Fitting a minibinder to the strands and helices of CheW

An exposed protein strand poses a double problem for a binder: its backbone offers hydrogen bonds that demand precise alignment, while its greasy side chains need covering by something of the right shape. The target here, the chemotaxis protein CheW from a Deltaproteobacteria bacterium, presents such strands alongside a partly hydrophobic helix. The structures and binding outcomes that follow are all computer predictions, not measurements.

The target sequence is: MEQINAVNALTQQFTVTADTQQYLTFTLGNEEYGVPILTVQEIKGYIPATPIPHTPAYINGVMDLRGVIMPVIDLRVKFGMPSAEYDQFTVIIVVKVKNKMLGLVVDAVSDVLSVKSGELQATPEFGGQVDTRFIQGLAKAGDKLVVLLDLDRVLSEEEFTTVSAVAELEAASA

The 77-residue starting binder is: QNLFGRDMELVFEDEKYTIYAFIWEKKGYRNFLFKLIDNGDEYYAASFFHFKMKDKDKEVKKLIDKLTKLILEEVNQ

Co-folded model of the target and the binder:
């Protein structure tokens, strides 16, 4: 019974509509965040990044994914959240934004959320811990709010270019 | 450990289509994310199952194969 219902849901999900966007959601602490699903390139179980000297604490380093060197960002640290130990649920979500490849370390993958364009809410000052400049908007998933991220602002072009250039030099000198 | 749902994995590829699957557990649900690449265009679908975990690797593999076939049938219409 559940497989038949899942099959019907699966076939409907490949129907694209202009007024609906999908997000891959994940947890950071007790909060839920999302990124546009079309930006997601890969999902990998957490492995330590190669550290880069003199980078902000939220840059864990870089990773090599099939020859592409990319920065890996710990979103808890980026957003000023209490640190936590990584575990078996910790993943790196690889996203691509404007030709930038980024690895995002998150606590766990949560869901896939569909949002109609009229359901995206502005980000009022609701006392949340995340700087609103990193937020595209809010959406509801049941009775919880999901913070939808603006990936362009999570790591600037300048930061991305600097980290990537240093990583390429380090790899070439190895 | 068998961390079958930690990495997105290739589950089908031919001249036209490439399909990846990612599988994870949350709140007793087995969750699936499929990424379909059709001539460079990317599409995503998710499916959710609520069942007890038993012989995970073989049952999960059978289910992935079934869902992959259904995806291919849907996109070939």

At the outset, the binder's Arg6, Asp7 and Met8 hydrogen bond to the backbone of target Gly45 and Ile43. Its Phe22 and Trp24 cover target Val109, and its fourth strand and helix lie against the target's N-terminal helix. Each variant mutates the best binder so far, called the parent.

Lys26Ser + Leu63Gln is predicted to weaken binding. On the second strand, Lys26 packs and hydrogen bonds with target Ser110, whereas the short serine only grazes target Phe89. Gln63, in the helix, improves on leucine's glancing contact by bonding to target Gln3. However, the bonds from binder residues 6 to 8 disappear, which may outweigh that gain.

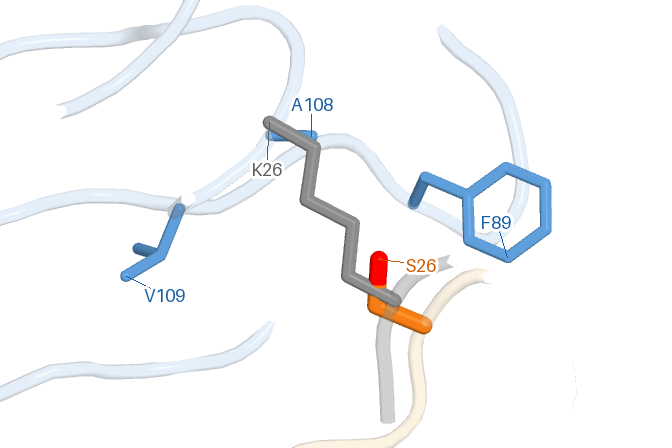
Lys26Ser near target Phe89 and Val109, with the old binder overlaid on the new pose; old side chains are gray, new ones orange and target residues blue. The close-ups each come from a single predicted structure, whose polar contacts are dashed; a bond that most other predictions lack is treated as absent in the text.

Against the target, Asp7Glu + Leu67Tyr makes for a worse predicted binder. Asp7 bonds from its loop to the backbone of target Gly45, and helical Leu67 rests on target Leu10. Both replacements are longer and may fit poorly, but the model finds no reliable pose to check.

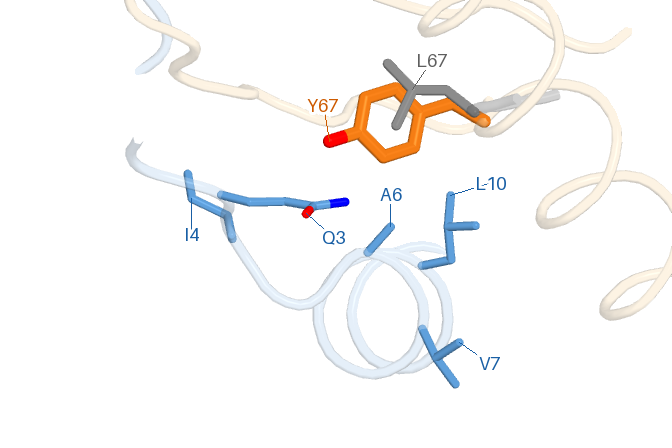
Leu67Tyr by target Ala6, Val7 and Leu10.

With Arg6Val + Leu67Tyr in place, the binder is expected to underperform the parent. Arg6 pairs backbones with target Gly45, which valine could do in principle, but the placement is again uncertain. Tyr67 is a suspect shared with the previous variant, though it is never tested alone.

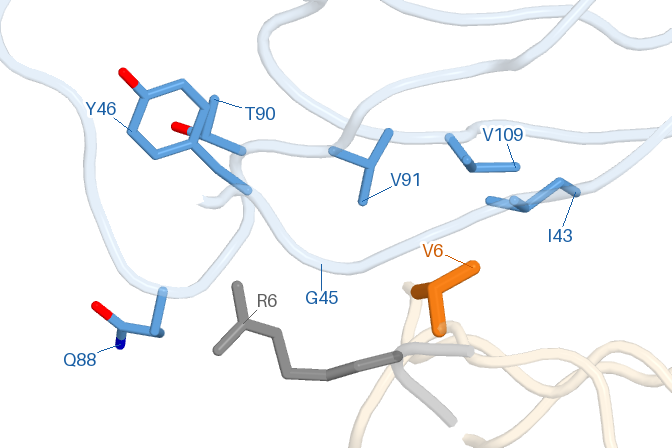
Arg6Val by target Gly45, Tyr46 and Gln88.

Leu3Tyr + Ser47Arg strengthens modelled binding. Ser47, on the fourth strand, barely reaches the target helix, while arginine packs against target Phe14, plausibly because its long, flat-tipped side chain suits an aromatic ring. Loop position 3 has no consistent contact before or after. The binder also shifts, bringing its Phe48 onto target Val112, so credit is hard to assign. This variant becomes the parent.

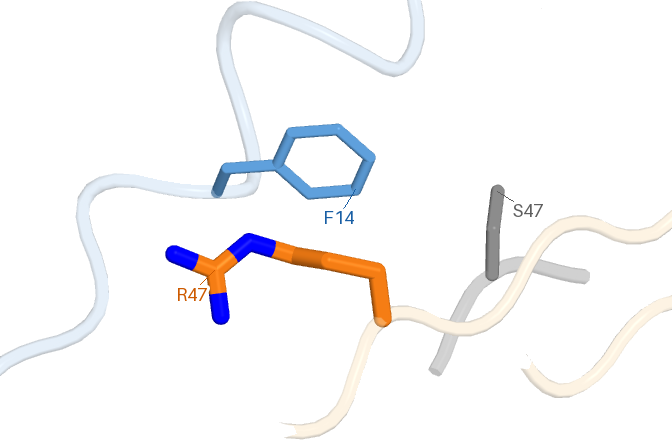
Ser47Arg beside target Phe14, with the old binder overlaid on the new pose.

Phe49Tyr + Leu70Tyr gives a worse binder in the prediction. Tyr49 packs against target Ala6 and Leu10, where this parent's phenylalanine has no stable contact. In the helix, though, Leu70's packing on target Val7 gives way to a faint touch on target Thr11. Leucine may simply fit better there.

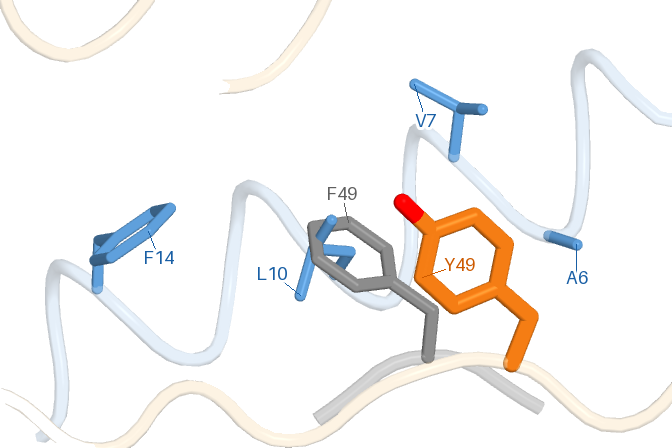
Phe49Tyr near target Ala6, Leu10 and Phe14.

With Ala46Gly, the binder is predicted to fall far behind the parent. Ala46, on the fourth strand, sits against target Ile37. Glycine removes that methyl group and makes the backbone more flexible, and either effect could explain why no dependable pose emerges.

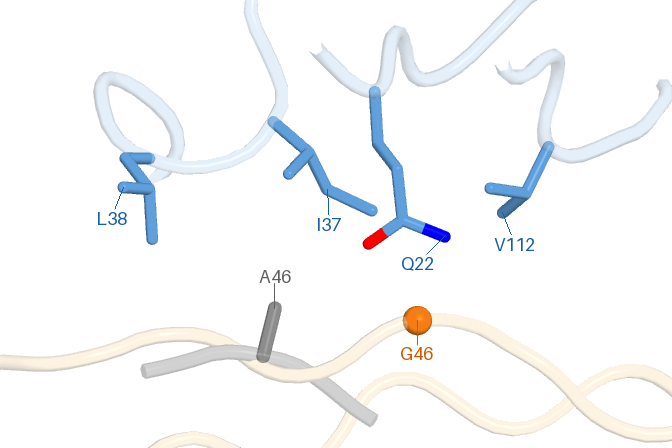
Ala46Gly near target Ile37 and Leu38, overlaid on the parent's pose.

Asp65Lys + Lys66Glu is computed to strengthen binding. Neither helix position holds a steady target contact in parent or variant, so direct contacts do not explain the effect of swapping these charges. Elsewhere, binder Arg6 trades a bond to the backbone of target Gln88 for one to that of Tyr46, and binder Tyr44 bonds to target Gln41. Both mutations are carried forward.

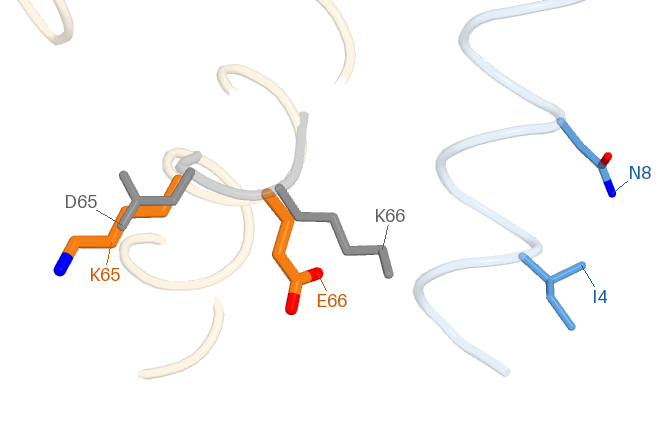
Asp65Lys + Lys66Glu, with target Ile4 and Asn8.

Met8Phe + Phe49His makes for a much worse predicted binder. Met8 pairs backbones with target Ile43 and packs against it, while Phe49 now covers target Ala9 and Leu10. A rigid ring may crowd the first site, and polar histidine may suit the second poorly, but the pose is too uncertain to tell.

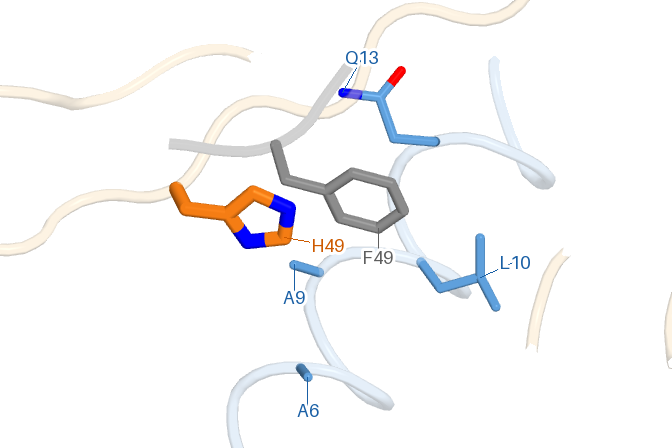
Phe49His by target Ala9 and Leu10, overlaid on the parent's pose.

Carrying Ala46Arg + Arg47Trp, the binder is expected to underperform the parent badly. Arg46 only brushes target Leu38 in place of alanine's packing on Ile37, and Trp47 does not keep arginine's contact with target Phe14. The binder moves, and its Tyr3 loses the hold it has by now acquired on target Phe89 and Val91. Together with the glycine result, this suggests that position 46 prefers a small hydrophobic side chain.

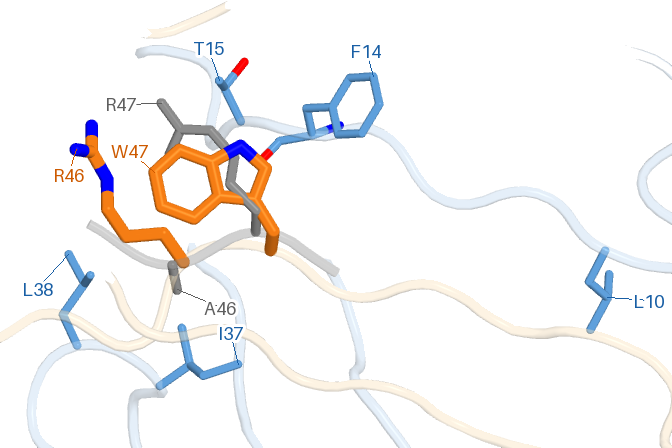
Ala46Arg + Arg47Trp near target Phe14, Ile37 and Leu38.

Phe49Lys + Leu70Val sharply weakens predicted binding. Lysine scarcely touches the hydrophobic patch at target Ala9 and Leu10 that phenylalanine covers. Val70 meets target Thr11, giving up leucine's spread across Ala6, Val7 and Leu10. The shifted pose adds a salt bridge from binder Arg47 to target Asp111, apparently too little to repay the lost packing.

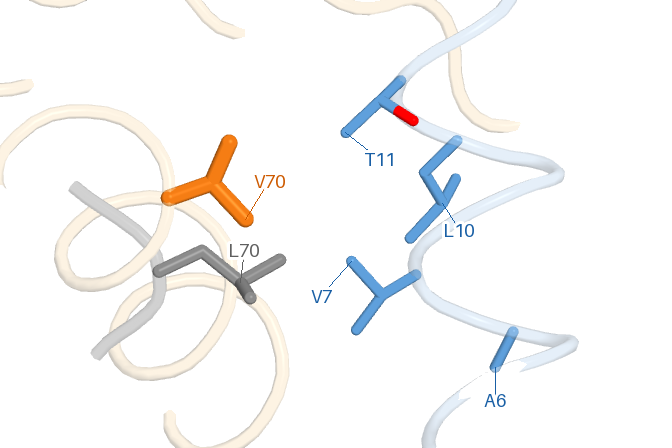
Leu70Val by target Ala6, Val7, Leu10 and Thr11.

Against the target, Arg6Leu + Tyr44Phe is modelled as a far worse binder. Arg6 bonds to the backbone of target Gly45 and Tyr46, and loop residue Tyr44 to target Gln41. Both replacements remove side-chain hydrogen bonding groups, a plausible cost, although no trustworthy pose is available to confirm it.

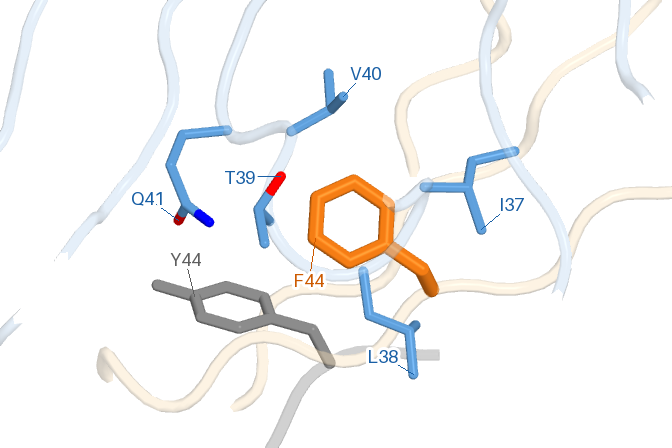
Tyr44Phe near target Leu38 and Gln41, overlaid on the parent's pose.

With Tyr3Phe + Phe22His in place, the binder is predicted to trail the parent by a wide margin. Tyr3 packs on target Phe89, Val91 and Val109 and bonds to the backbone of Phe89 and Val109, while second-strand Phe22 covers target Ile43 and Val109. Losing the hydroxyl or making the neighbouring ring polar could each be responsible, and the model cannot place the variant with confidence.

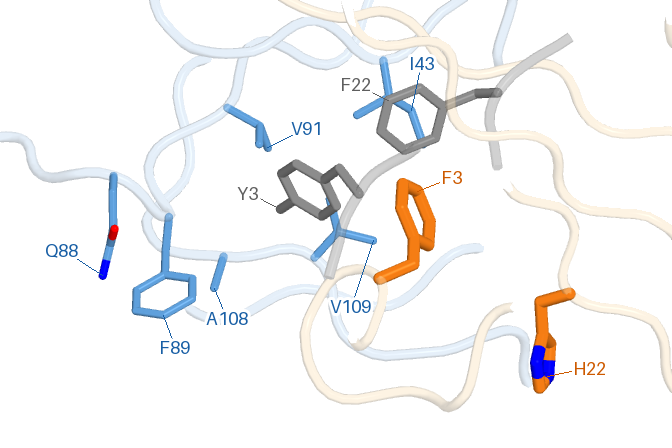
Tyr3Phe + Phe22His among target Ile43, Phe89, Val91 and Val109.

Asp7Tyr + Tyr44Phe greatly weakens computed binding. Asp7 forms a salt bridge with target Lys44 as well as its bond to the Gly45 backbone. Tyrosine cannot supply the charge, and Phe44 again lacks the hydroxyl suited to target Gln41. With the pose unresolved, neither mutation can be singled out.

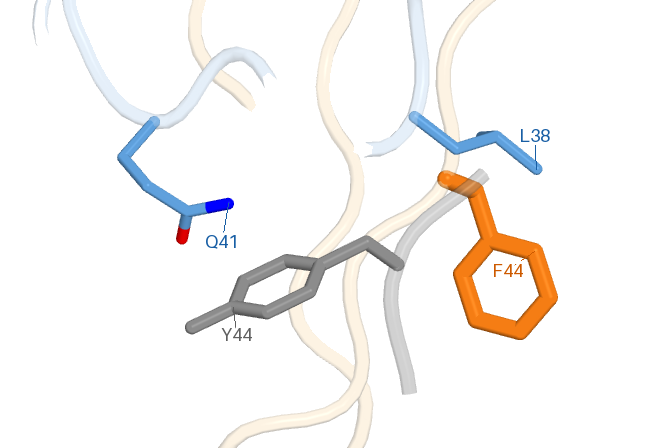
Tyr44Phe by target Leu38 and Gln41, overlaid on the parent's pose.

Tyr3Val + Asn31Ser yields a much poorer binder in the prediction. Valine keeps none of tyrosine's contacts around target Phe89 and Val109, and third-strand Ser31 loses asparagine's light touch on target Asp111. The pose shifts too. Position 3 gives up more, making it the likelier cause.

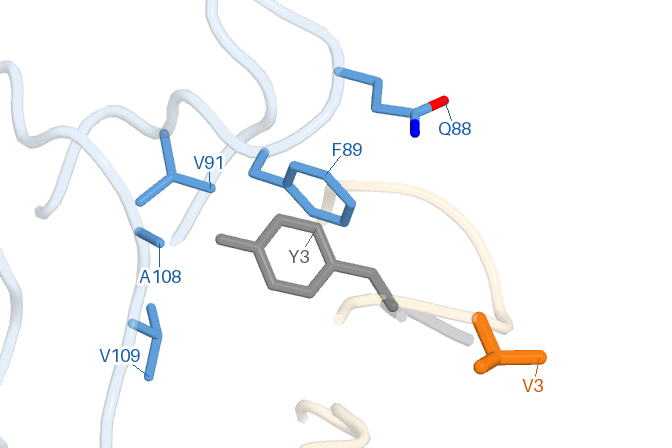
Tyr3Val near target Phe89, Val91 and Val109.

With Lys35Leu, the binder is expected to fall well short of the parent. From the third strand, Lys35 bonds to the backbone of target Gln41. Leucine packs against target Val40 and Gln41 but has no side-chain donor, and the binder shifts, loosening its Tyr3 from target Phe89. This single mutation suggests that packing cannot substitute for the lysine's hydrogen bond.

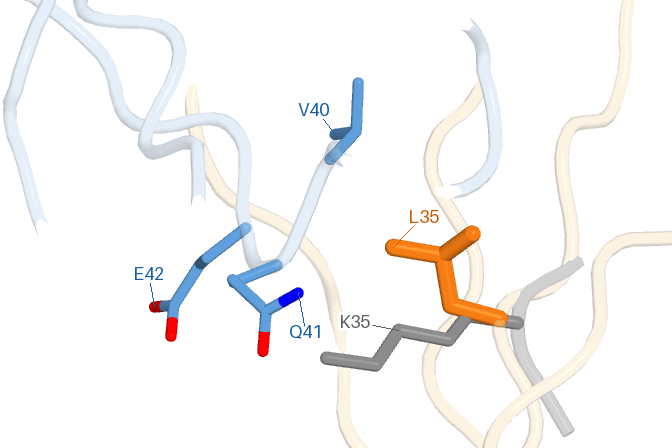
Lys35Leu by target Val40, Gln41 and Glu42.

Phe51Tyr is predicted to weaken binding. On the fourth strand, Phe51 rests on target Ala6, whereas tyrosine lies against target Glu2 in a shifted pose that also costs binder Tyr3 its contacts with target Phe89. The added hydroxyl may draw the ring toward more polar surroundings.

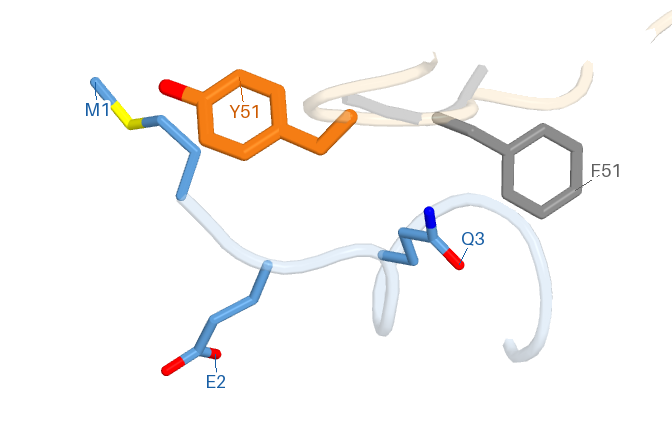
Phe51Tyr near target Glu2, with the old binder overlaid on the new pose.

Against the target, Asp55Val makes for a better predicted binder. Neither residue at this loop position has a lasting target contact, so the effect is presumably indirect. Binder Phe48 gains packing on target Ile37, Leu38 and Val40, while the bonds from binder Arg6 to target Tyr46 and from binder Tyr44 to target Gln41 are lost. The mutation is kept.

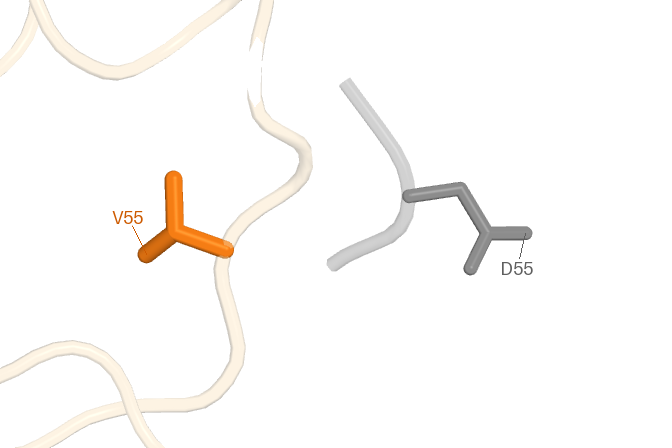
Asp55Val, with the old binder overlaid on the new pose and no target residue close enough to draw.

The best design overall carries Leu3Tyr + Ser47Arg + Asp55Val + Asp65Lys + Lys66Glu. It has a confidently modelled interface and is predicted to bind far better than the starting binder.

Its sequence is: QNYFGRDMELVFEDEKYTIYAFIWEKKGYRNFLFKLIDNGDEYYAARFFHFKMKVKDKEVKKLIKELTKLILEEVNQ

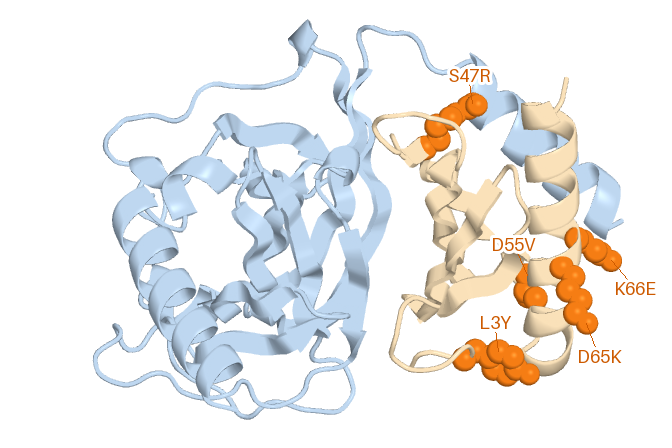
The final complex, with the target pale blue, the binder pale orange and side chains that differ from the start as orange spheres.

For this target, the predictions favor polar anchors beside hydrophobic cover. Binder Arg6, Asp7 and Met8 follow the target backbone at Ile43 and Gly45, with the aspartate's charge meeting target Lys44. Binder Lys35 donates a hydrogen bond to the backbone of target Gln41, and binder Lys26 bonds to target Ser110. Aromatic rings at binder positions 22 and 24 cover target Val109. In the final model, binder Phe48 covers target Ile37, Leu38 and Val40, binder Phe49 meets target Phe14, and binder Phe51 covers target Ala9 and Leu10, while binder Lys52 pairs with target Asp111.

The predictions also favor keeping the binder's Tyr3, Tyr44, Ala46, Arg47, Leu67 and Leu70, although these are not among the final model's main contacts and most were only changed in pairs. The clearest things to avoid, each tested alone, are glycine at 46, leucine in place of the donor at 35 and an added hydroxyl at 51. Paired mutations further caution against polar replacements at 22 and 49 and against losing the aspartate at 7.